Scientist: The target is a bacterial HTH hxlR-type domain-containing protein: MLDLIGGKWAILILCCLQQGPVRTGSLMRQIGGISQKMLTQTLRDLEQNGFVERISYPEVPPRVEYRLTELGQSLSALARTLEQWVVAHYETILAHRDQRQDEARIALSQ

The starting antibody Fv is: VH: EVQLVESGGGLVQPGGSLRLSCAASEFTFSDDSMSWVRQAPGKGLEWVSVIYSDDDTNYADSVKGRFTISRDSSKNTLYLQMNSLRAEDTAVYYCARSVGPEGLVYWGQGTLVTVSS VL: DIQMTQPPSPLFASVGDRVTITCRASQSIGNYLAWYQQKPGKAPKLLIYKASSLQSGVPSRFSGSGSETEFTLTISSLQPDDFATYYCQQSYGETLTFGQGTKVEIK

The two are predicted to dock like this:
Amino acid sequence: MLDLIGGKWAILILCCLQQGPVRTGSLMRQIGGISQKMLTQTLRDLEQNGFVERISYPEVPPRVEYRLTELGQSLSALARTLEQWVVAHYETILAHRDQRQDEARIALSQ
Amino acid sequence: EVQLVESGGGLVQPGGSLRLSCAASEFTFSDDSMSWVRQAPGKGLEWVSVIYSDDDTNYADSVKGRFTISRDSSKNTLYLQMNSLRAEDTAVYYCARSVGPEGLVYWGQGTLVTVSS
Amino acid sequence: DIQMTQPPSPLFASVGDRVTITCRASQSIGNYLAWYQQKPGKAPKLLIYKASSLQSGVPSRFSGSGSETEFTLTISSLQPDDFATYYCQQSYGETLTFGQGTKVEIK
Repeated sequence: MLDLIGGKWAILILCCLQQGPVRTGSLMRQIGGISQKMLTQTLRDLEQNGFVERISYPEVPPRVEYRLTELGQSLSALARTLEQWVVAHYETILAHRDQRQDEARIALSQ
Repeated sequence: EVQLVESGGGLVQPGGSLRLSCAASEFTFSDDSMSWVRQAPGKGLEWVSVIYSDDDTNYADSVKGRFTISRDSSKNTLYLQMNSLRAEDTAVYYCARSVGPEGLVYWGQGTLVTVSS
Repeated sequence: DIQMTQPPSPLFASVGDRVTITCRASQSIGNYLAWYQQKPGKAPKLLIYKASSLQSGVPSRFSGSGSETEFTLTISSLQPDDFATYYCQQSYGETLTFGQGTKVEIK
């Protein structure tokens, strides 16, 4: 079930595409830490599931963009809601992580 | 007639840098994509990089992070900045201009880059 | 990466022969394939684009066919000027890849 939606990279791609078509290289730059192999595979999966459309312009090498389908737009709206929730709780999440790291460091010093 | 002339090749040590130039004599670069294609001695063709009409760029994996393609439209000149050169970068470097979907229609005569101790 | 495979070189032929050069793609590329001719010491020359379209100024004895993964360049009657190396090149992906080349040599 959740495999149809994809993982963290799929969610990030869907968010990047909300404002319109995006070049493949621009997606790489906007999504820090993604490898080209992972980006290519995730885009292929999203296209196969009907969430994105690949647009190839007639240049050599071709200029390629991706855009959301109607189904992809509805999924992207959910992805944006998740993003907004994370932003709203970001400081609380970081505070918990810092506290647990401190506890682990103290335990090791003994 | 459309002419492309490469220059800037030469002998360089591993780890060194070179900048290749490609001058166009009879048209502007602004409407078409331009590519660098290389050919090692006795070997086949290998595409290196492209700059599109909108100045976006792309690179072959073998050169990504080391080579930078750019252009100066006021001078009708394409550049390839090559850093951290390796022995396997030894090749004749061609600049080529695409024409819509037809492919690499116009080619220069190439400039030789030799990376050797 | 889309790999392009051409048969091992050389291909030996005589003037007047019908010569067929094949090229295989590692995945379907539609008709986004070009053929280039290269002579020693010279830049490549575009012959065929979109698998079967003849480039302006190229003799009609050259023709291209195929789609998806299998492609063929045909020289209907080989001329002395046609002894050269021929490369296929895919233009489906955002990076270009060439076959390793097929050299046509005099028999």

Colleague: All structures and outcomes here are model predictions, not experimental measurements.

Scientist: Numbering sequentially along the heavy chain (HC) and light chain (LC), what does HC Ser98Met in CDR-H3 do?

Colleague: Predicted affinity is lower, so the starting design remains the incumbent, our best so far. The serine grazes target Val60, and the methionine variant cannot be placed reliably. A long side chain may not fit here.

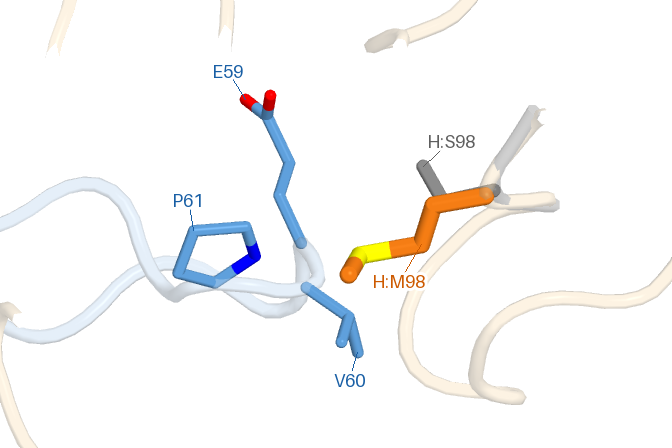
HC Ser98Met, with the old side chain gray, the new one orange, and target Glu59, Val60 and Pro61 blue. Dashes in these pictures mark polar contacts in a single prediction; some don't hold up in repeat predictions, and the text doesn't count them.

Scientist: What about HC Ser33Ile + LC Gln89Val, in CDR-H1 and CDR-L3?

Colleague: The calculation strongly favors the pair, and both carry forward. HC position 33 trades a hydrogen bond to the backbone of target Val60 for packing against Glu59, while LC position 89 gives up a faint contact. HC Tyr52 shifts its hydrogen bond from the backbone of target Pro62 to Pro61, and HC Asp54 switches its salt bridge from target Arg23 to Arg63. Neither mutation can be credited alone.

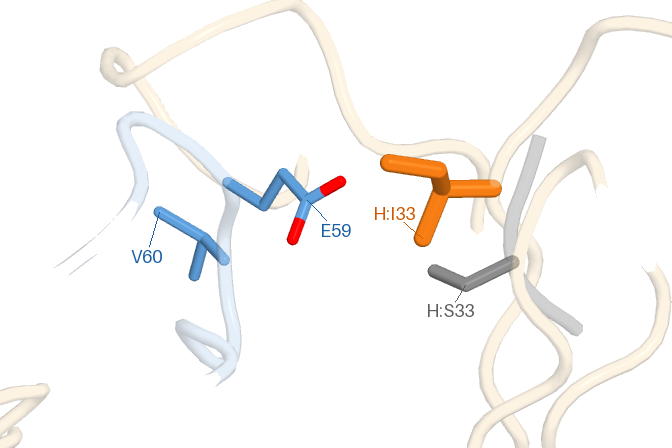
HC Ser33Ile beside target Glu59 and Val60.

Scientist: How does LC Leu96Glu in CDR-L3 fare?

Colleague: It is expected to be a much weaker binder. The leucine rests against target Val60 and Pro61, whereas glutamate yields no dependable pose. Burying a charge against those nonpolar residues is probably costly.

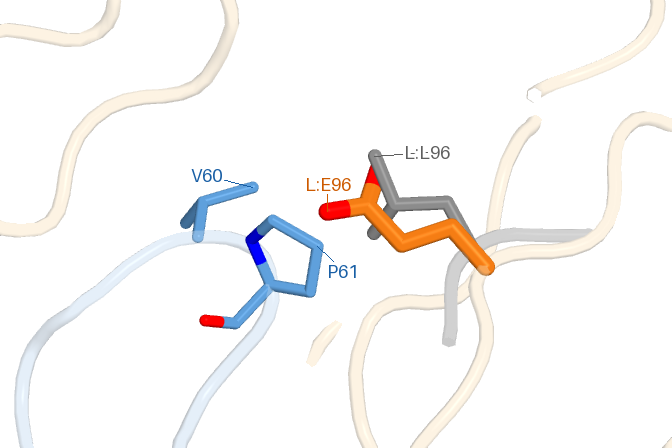
LC Leu96Glu with target Val60 and Pro61.

Scientist: And HC Val50Tyr + HC Leu104Ile, in CDR-H2 and CDR-H3?

Colleague: Predicted affinity is far lower. In the incumbent, the valine packs against target Pro61 and the leucine brushes Val60; the variant's placement is uncertain. Tyrosine may crowd the proline, though this step does not separate the mutations.

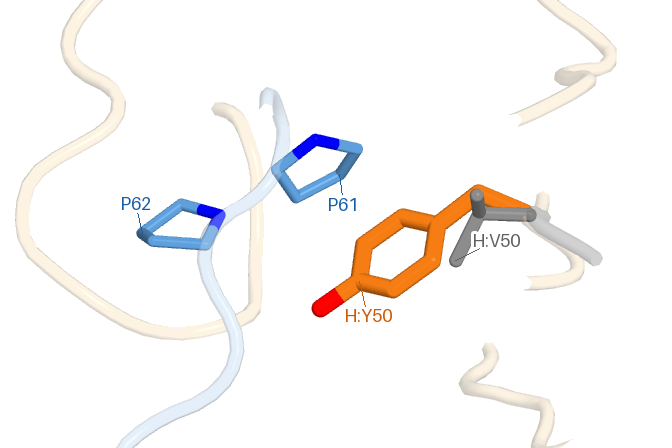
HC Val50Tyr near target Pro61 and Pro62.

Scientist: What happens with HC Tyr52Leu + LC Glu94Trp, in CDR-H2 and CDR-L3?

Colleague: They are strongly disfavored by the calculation. The tyrosine lies against target Glu59 and Arg63 and hydrogen-bonds to the Pro61 backbone. The glutamate forms a salt bridge with target Arg23 and a hydrogen bond to the Val64 backbone. No trustworthy pose emerges for the variant, plausibly because both hydroxyl and carboxylate are gone.

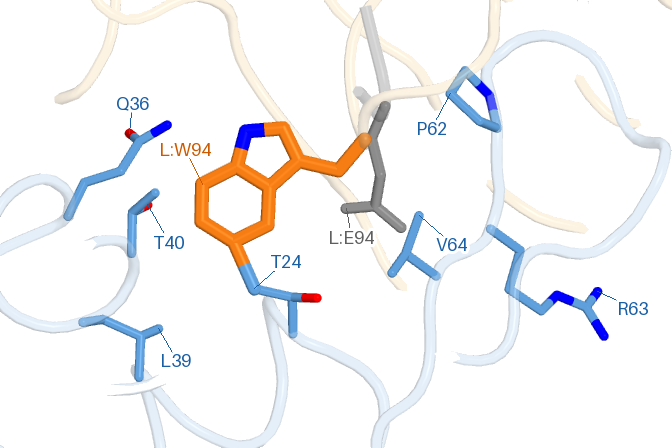
LC Glu94Trp with target Thr24, Gln36, Arg63 and Val64.

Scientist: How about HC Gly100Met in CDR-H3 + LC Leu96Val?

Colleague: A much weaker binder is expected. The glycine skims target Pro58, Glu59 and Val60, and the new contacts cannot be assigned reliably. Methionine might lack room, or the shorter valine might lose the leucine's packing against target Val60 and Pro61.

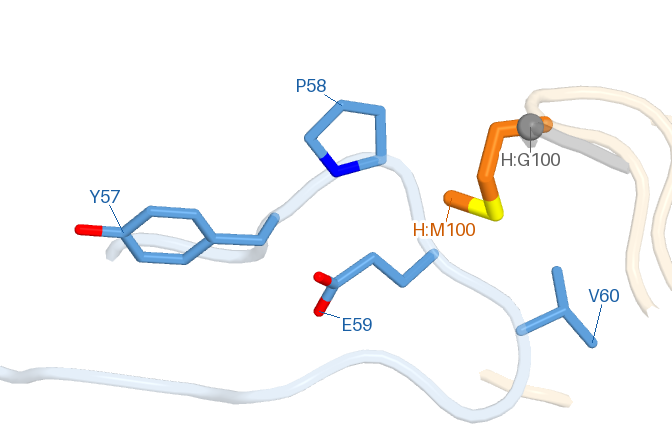
HC Gly100Met beside target Tyr57 through Val60.

Scientist: What does LC Gln27Asp do in CDR-L1?

Colleague: Predicted affinity is higher, making this the incumbent. Glutamine scarcely reaches target Arg44, but the negatively charged aspartate forms a salt bridge with it. That arginine also gains a hydrogen bond to the LC Ser28 backbone and packing from LC Tyr92, suggesting that the charge pair holds it in place.

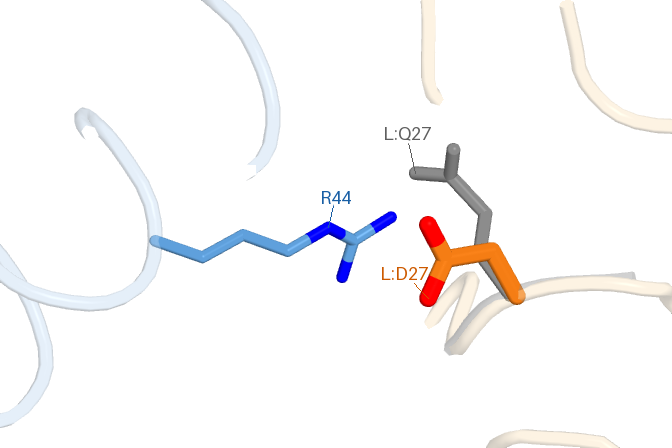
LC Gln27Asp with target Arg44.

Scientist: And HC Ser35Tyr + HC Gly103Ile, in CDR-H1 and CDR-H3?

Colleague: The calculation heavily disfavors this step. The serine lightly touches target Pro61, as the glycine does Val60. Their replacements leave the pose unresolved, so one or both may be too bulky.

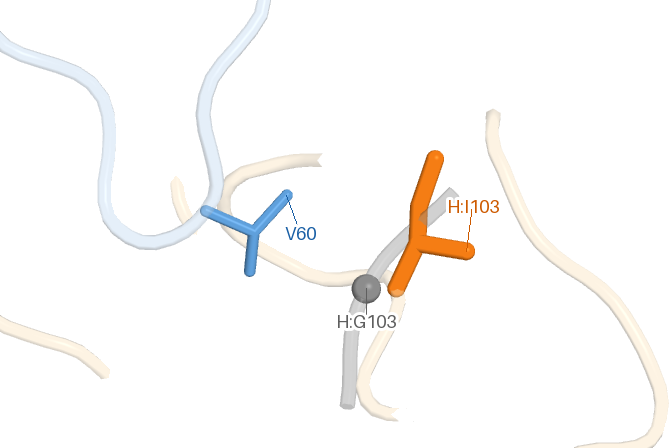
HC Gly103Ile near target Val60.

Scientist: What comes of HC Tyr52His?

Colleague: It is expected to be a weaker binder. Histidine still lies against target Arg63 but loses the Glu59 packing and the hydrogen bond to the Pro61 backbone. The salt bridge from HC Asp56 to target Arg63 also goes. The smaller ring probably lacks tyrosine's reach.

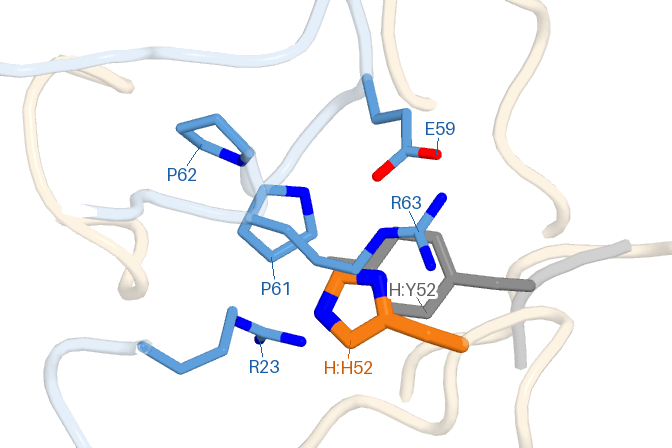
HC Tyr52His with target Glu59, Pro61 and Arg63.

Scientist: How does HC Tyr52Leu + HC Ser98Val compare with the incumbent?

Colleague: Its predicted affinity is much lower. Leucine only grazes target Arg23 and Pro61, while valine keeps the serine's packing against target Val60 without its hydrogen bond. HC Trp47 loses target Pro61, and HC Asp54 and Asp56 lose target Arg63, although HC Asp54 picks up target Arg23. Losing the tyrosine likely contributes, but valine may too.

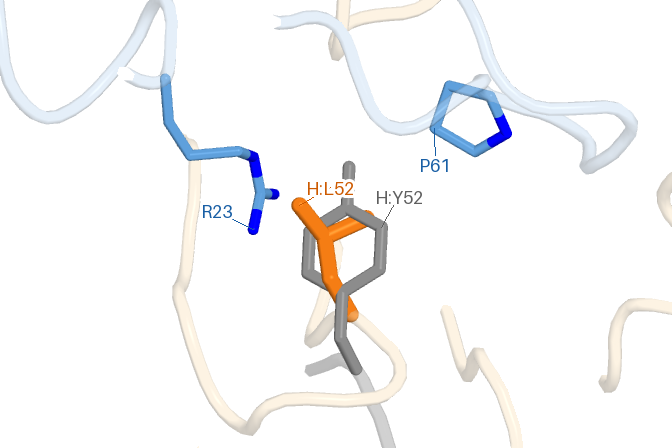
HC Tyr52Leu beside target Arg23 and Pro61.

Scientist: What about HC Val50Ala?

Colleague: Predicted affinity is about the same, so valine stays. Both side chains pack against target Pro61, and LC Ser91 gains contact with target Pro62. A smaller nonpolar residue seems sufficient.

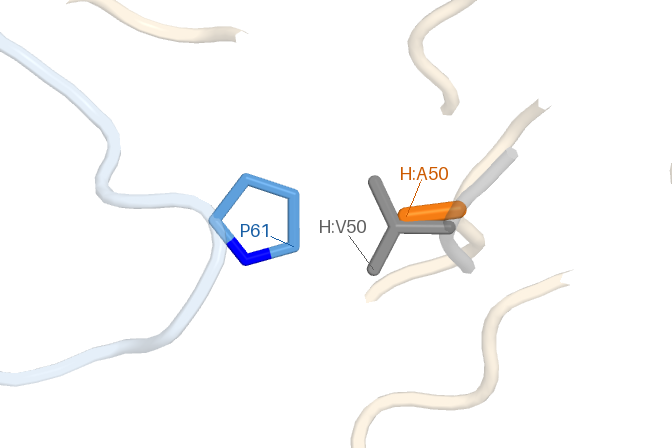
HC Val50Ala with target Pro61.

Scientist: And HC Ile33Thr?

Colleague: The calculation has no clear preference, and isoleucine is kept. Threonine gives up packing against target Glu59 and just brushes Val60, which suggests that this packing is dispensable.

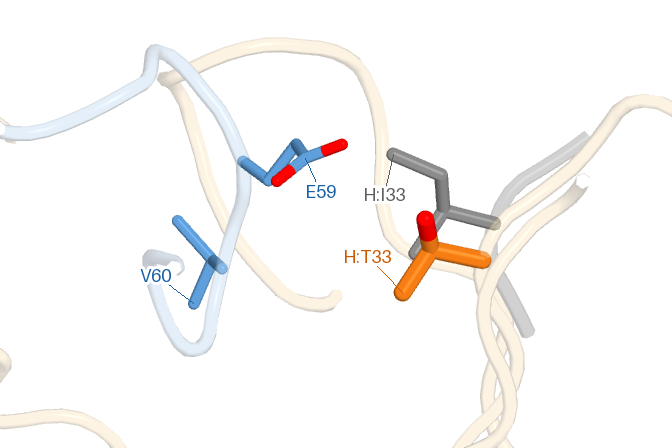
HC Ile33Thr near target Glu59 and Val60.

Scientist: What does LC Ser28Leu in CDR-L1 do?

Colleague: It is expected to bind about equally well, and the incumbent stands. The hydrogen bond to target Arg44 comes from this residue's backbone, so it survives the change of side chain.

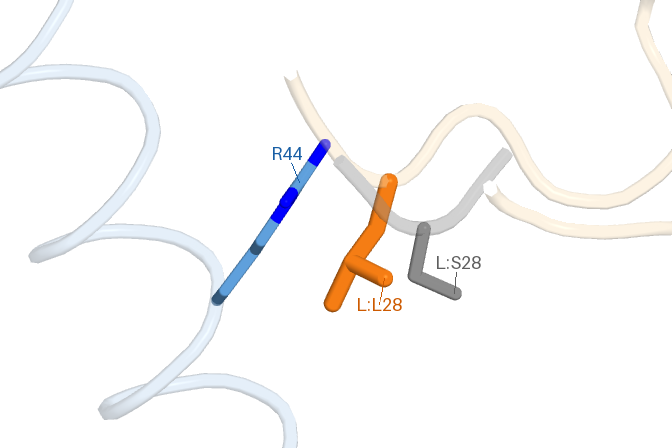
LC Ser28Leu beside target Arg44.

Scientist: How does LC Glu94Leu fare?

Colleague: Predicted affinity is far lower. Leucine settles against target Thr24 and Gln36, abandoning the Arg23 salt bridge, the Val64 backbone hydrogen bond and the packing against Arg63 and Val64. Other contacts rearrange too: HC Asp56 loses target Arg63, and LC Tyr32 loses target Ser56. Nonpolar packing apparently cannot replace the carboxylate.

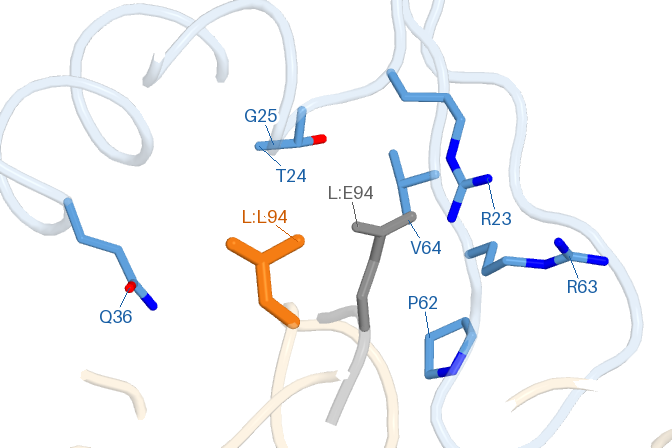
LC Glu94Leu with target Arg23, Thr24, Gln36 and Val64.

Scientist: And LC Gly93Glu in CDR-L3?

Colleague: It is favored by the calculation and joins the incumbent. Glycine and glutamate both make only glancing contact with target Arg54 and Pro62, so the contacts do not explain the gain.

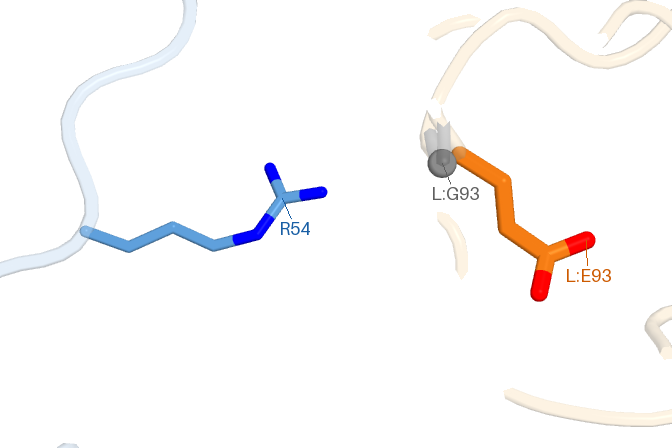
LC Gly93Glu near target Arg54.

Scientist: What does HC Val50Ala do on this background?

Colleague: Again, predicted affinity hardly moves. Alanine preserves the packing against target Pro61 but offers no advantage, so valine remains.

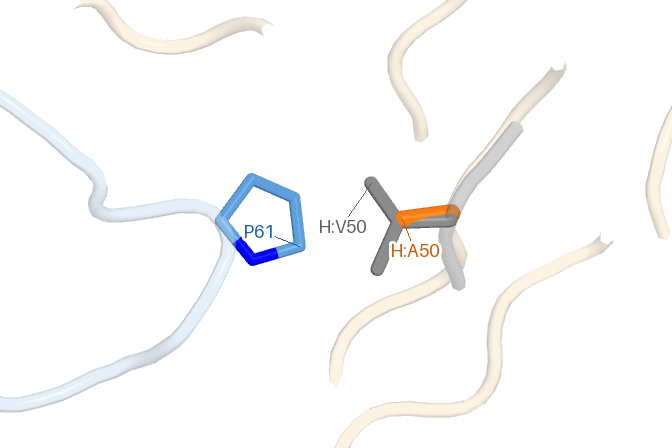
HC Val50Ala beside target Pro61.

Scientist: How about HC Ser98Gly?

Colleague: It is neither favored nor disfavored, and serine stays. Glycine loses the hydrogen bond to the backbone of target Val60 and makes no lasting contact. Given the methionine and valine variants, small size may matter more here than that bond.

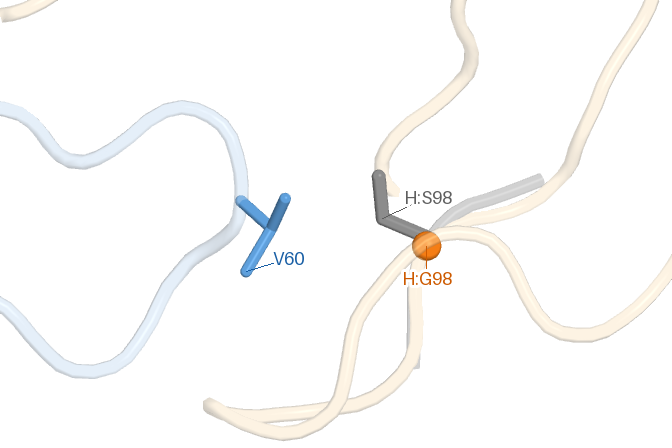
HC Ser98Gly with target Val60.

Scientist: And HC Ser35Phe + LC Leu96Tyr?

Colleague: That variant is expected to be a far weaker binder. The serine sits at the edge of target Pro61, and the leucine covers Val60 and Pro61. With two aromatic rings there, no convincing pose appears, perhaps because of crowding.

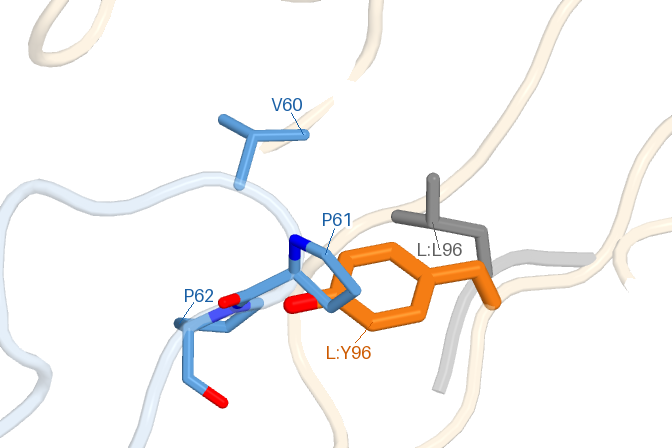
LC Leu96Tyr near target Val60, Pro61 and Pro62.

Scientist: Which design comes out best?

Colleague: The one carrying HC Ser33Ile + LC Gln27Asp + LC Gln89Val + LC Gly93Glu, with a confidently modelled interface and far higher predicted affinity than the start: VH: EVQLVESGGGLVQPGGSLRLSCAASEFTFSDDIMSWVRQAPGKGLEWVSVIYSDDDTNYADSVKGRFTISRDSSKNTLYLQMNSLRAEDTAVYYCARSVGPEGLVYWGQGTLVTVSS VL: DIQMTQPPSPLFASVGDRVTITCRASDSIGNYLAWYQQKPGKAPKLLIYKASSLQSGVPSRFSGSGSETEFTLTISSLQPDDFATYYCVQSYEETLTFGQGTKVEIK

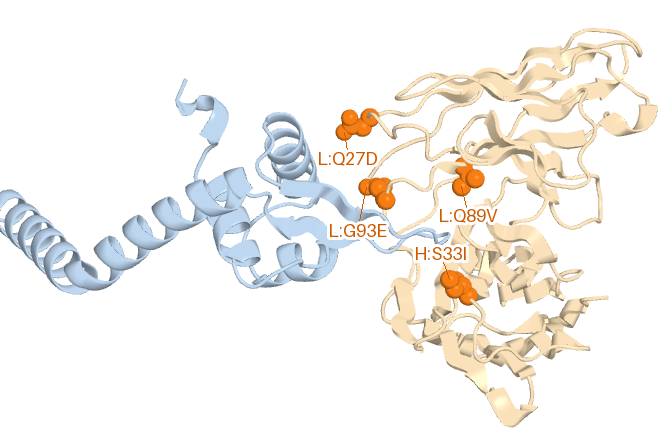
The final complex, with the target pale blue, the binder pale orange and the mutated side chains as orange spheres.

Scientist: So what does this target want from a binder?

Colleague: The predictions favor a snug nonpolar seat for its loop: HC Trp47, HC Val50 and LC Leu96 around target Val60 and Pro61, with HC Pro101 against target Pro58. They prefer tyrosine at HC position 52, where it both packs and hydrogen-bonds to the loop's backbone.

They also favor acidic side chains facing the target's arginines: LC Glu94 and HC Asp56 for Arg23, HC Asp54 and Asp56 for Arg63, and LC Asp27 for Arg44, supported by LC Tyr92. LC Glu93 helps without an evident new contact, and HC Ile33 with LC Val89 helps as a pair, although threonine also serves at HC position 33.

The calculation argues against a negative charge at LC position 96, a hydrophobic residue at LC position 94, and shortening HC Tyr52. It prefers a small residue at HC position 98. Bulk at HC positions 35, 50, 100 and 103 also looks best avoided, though that evidence comes only from paired mutations.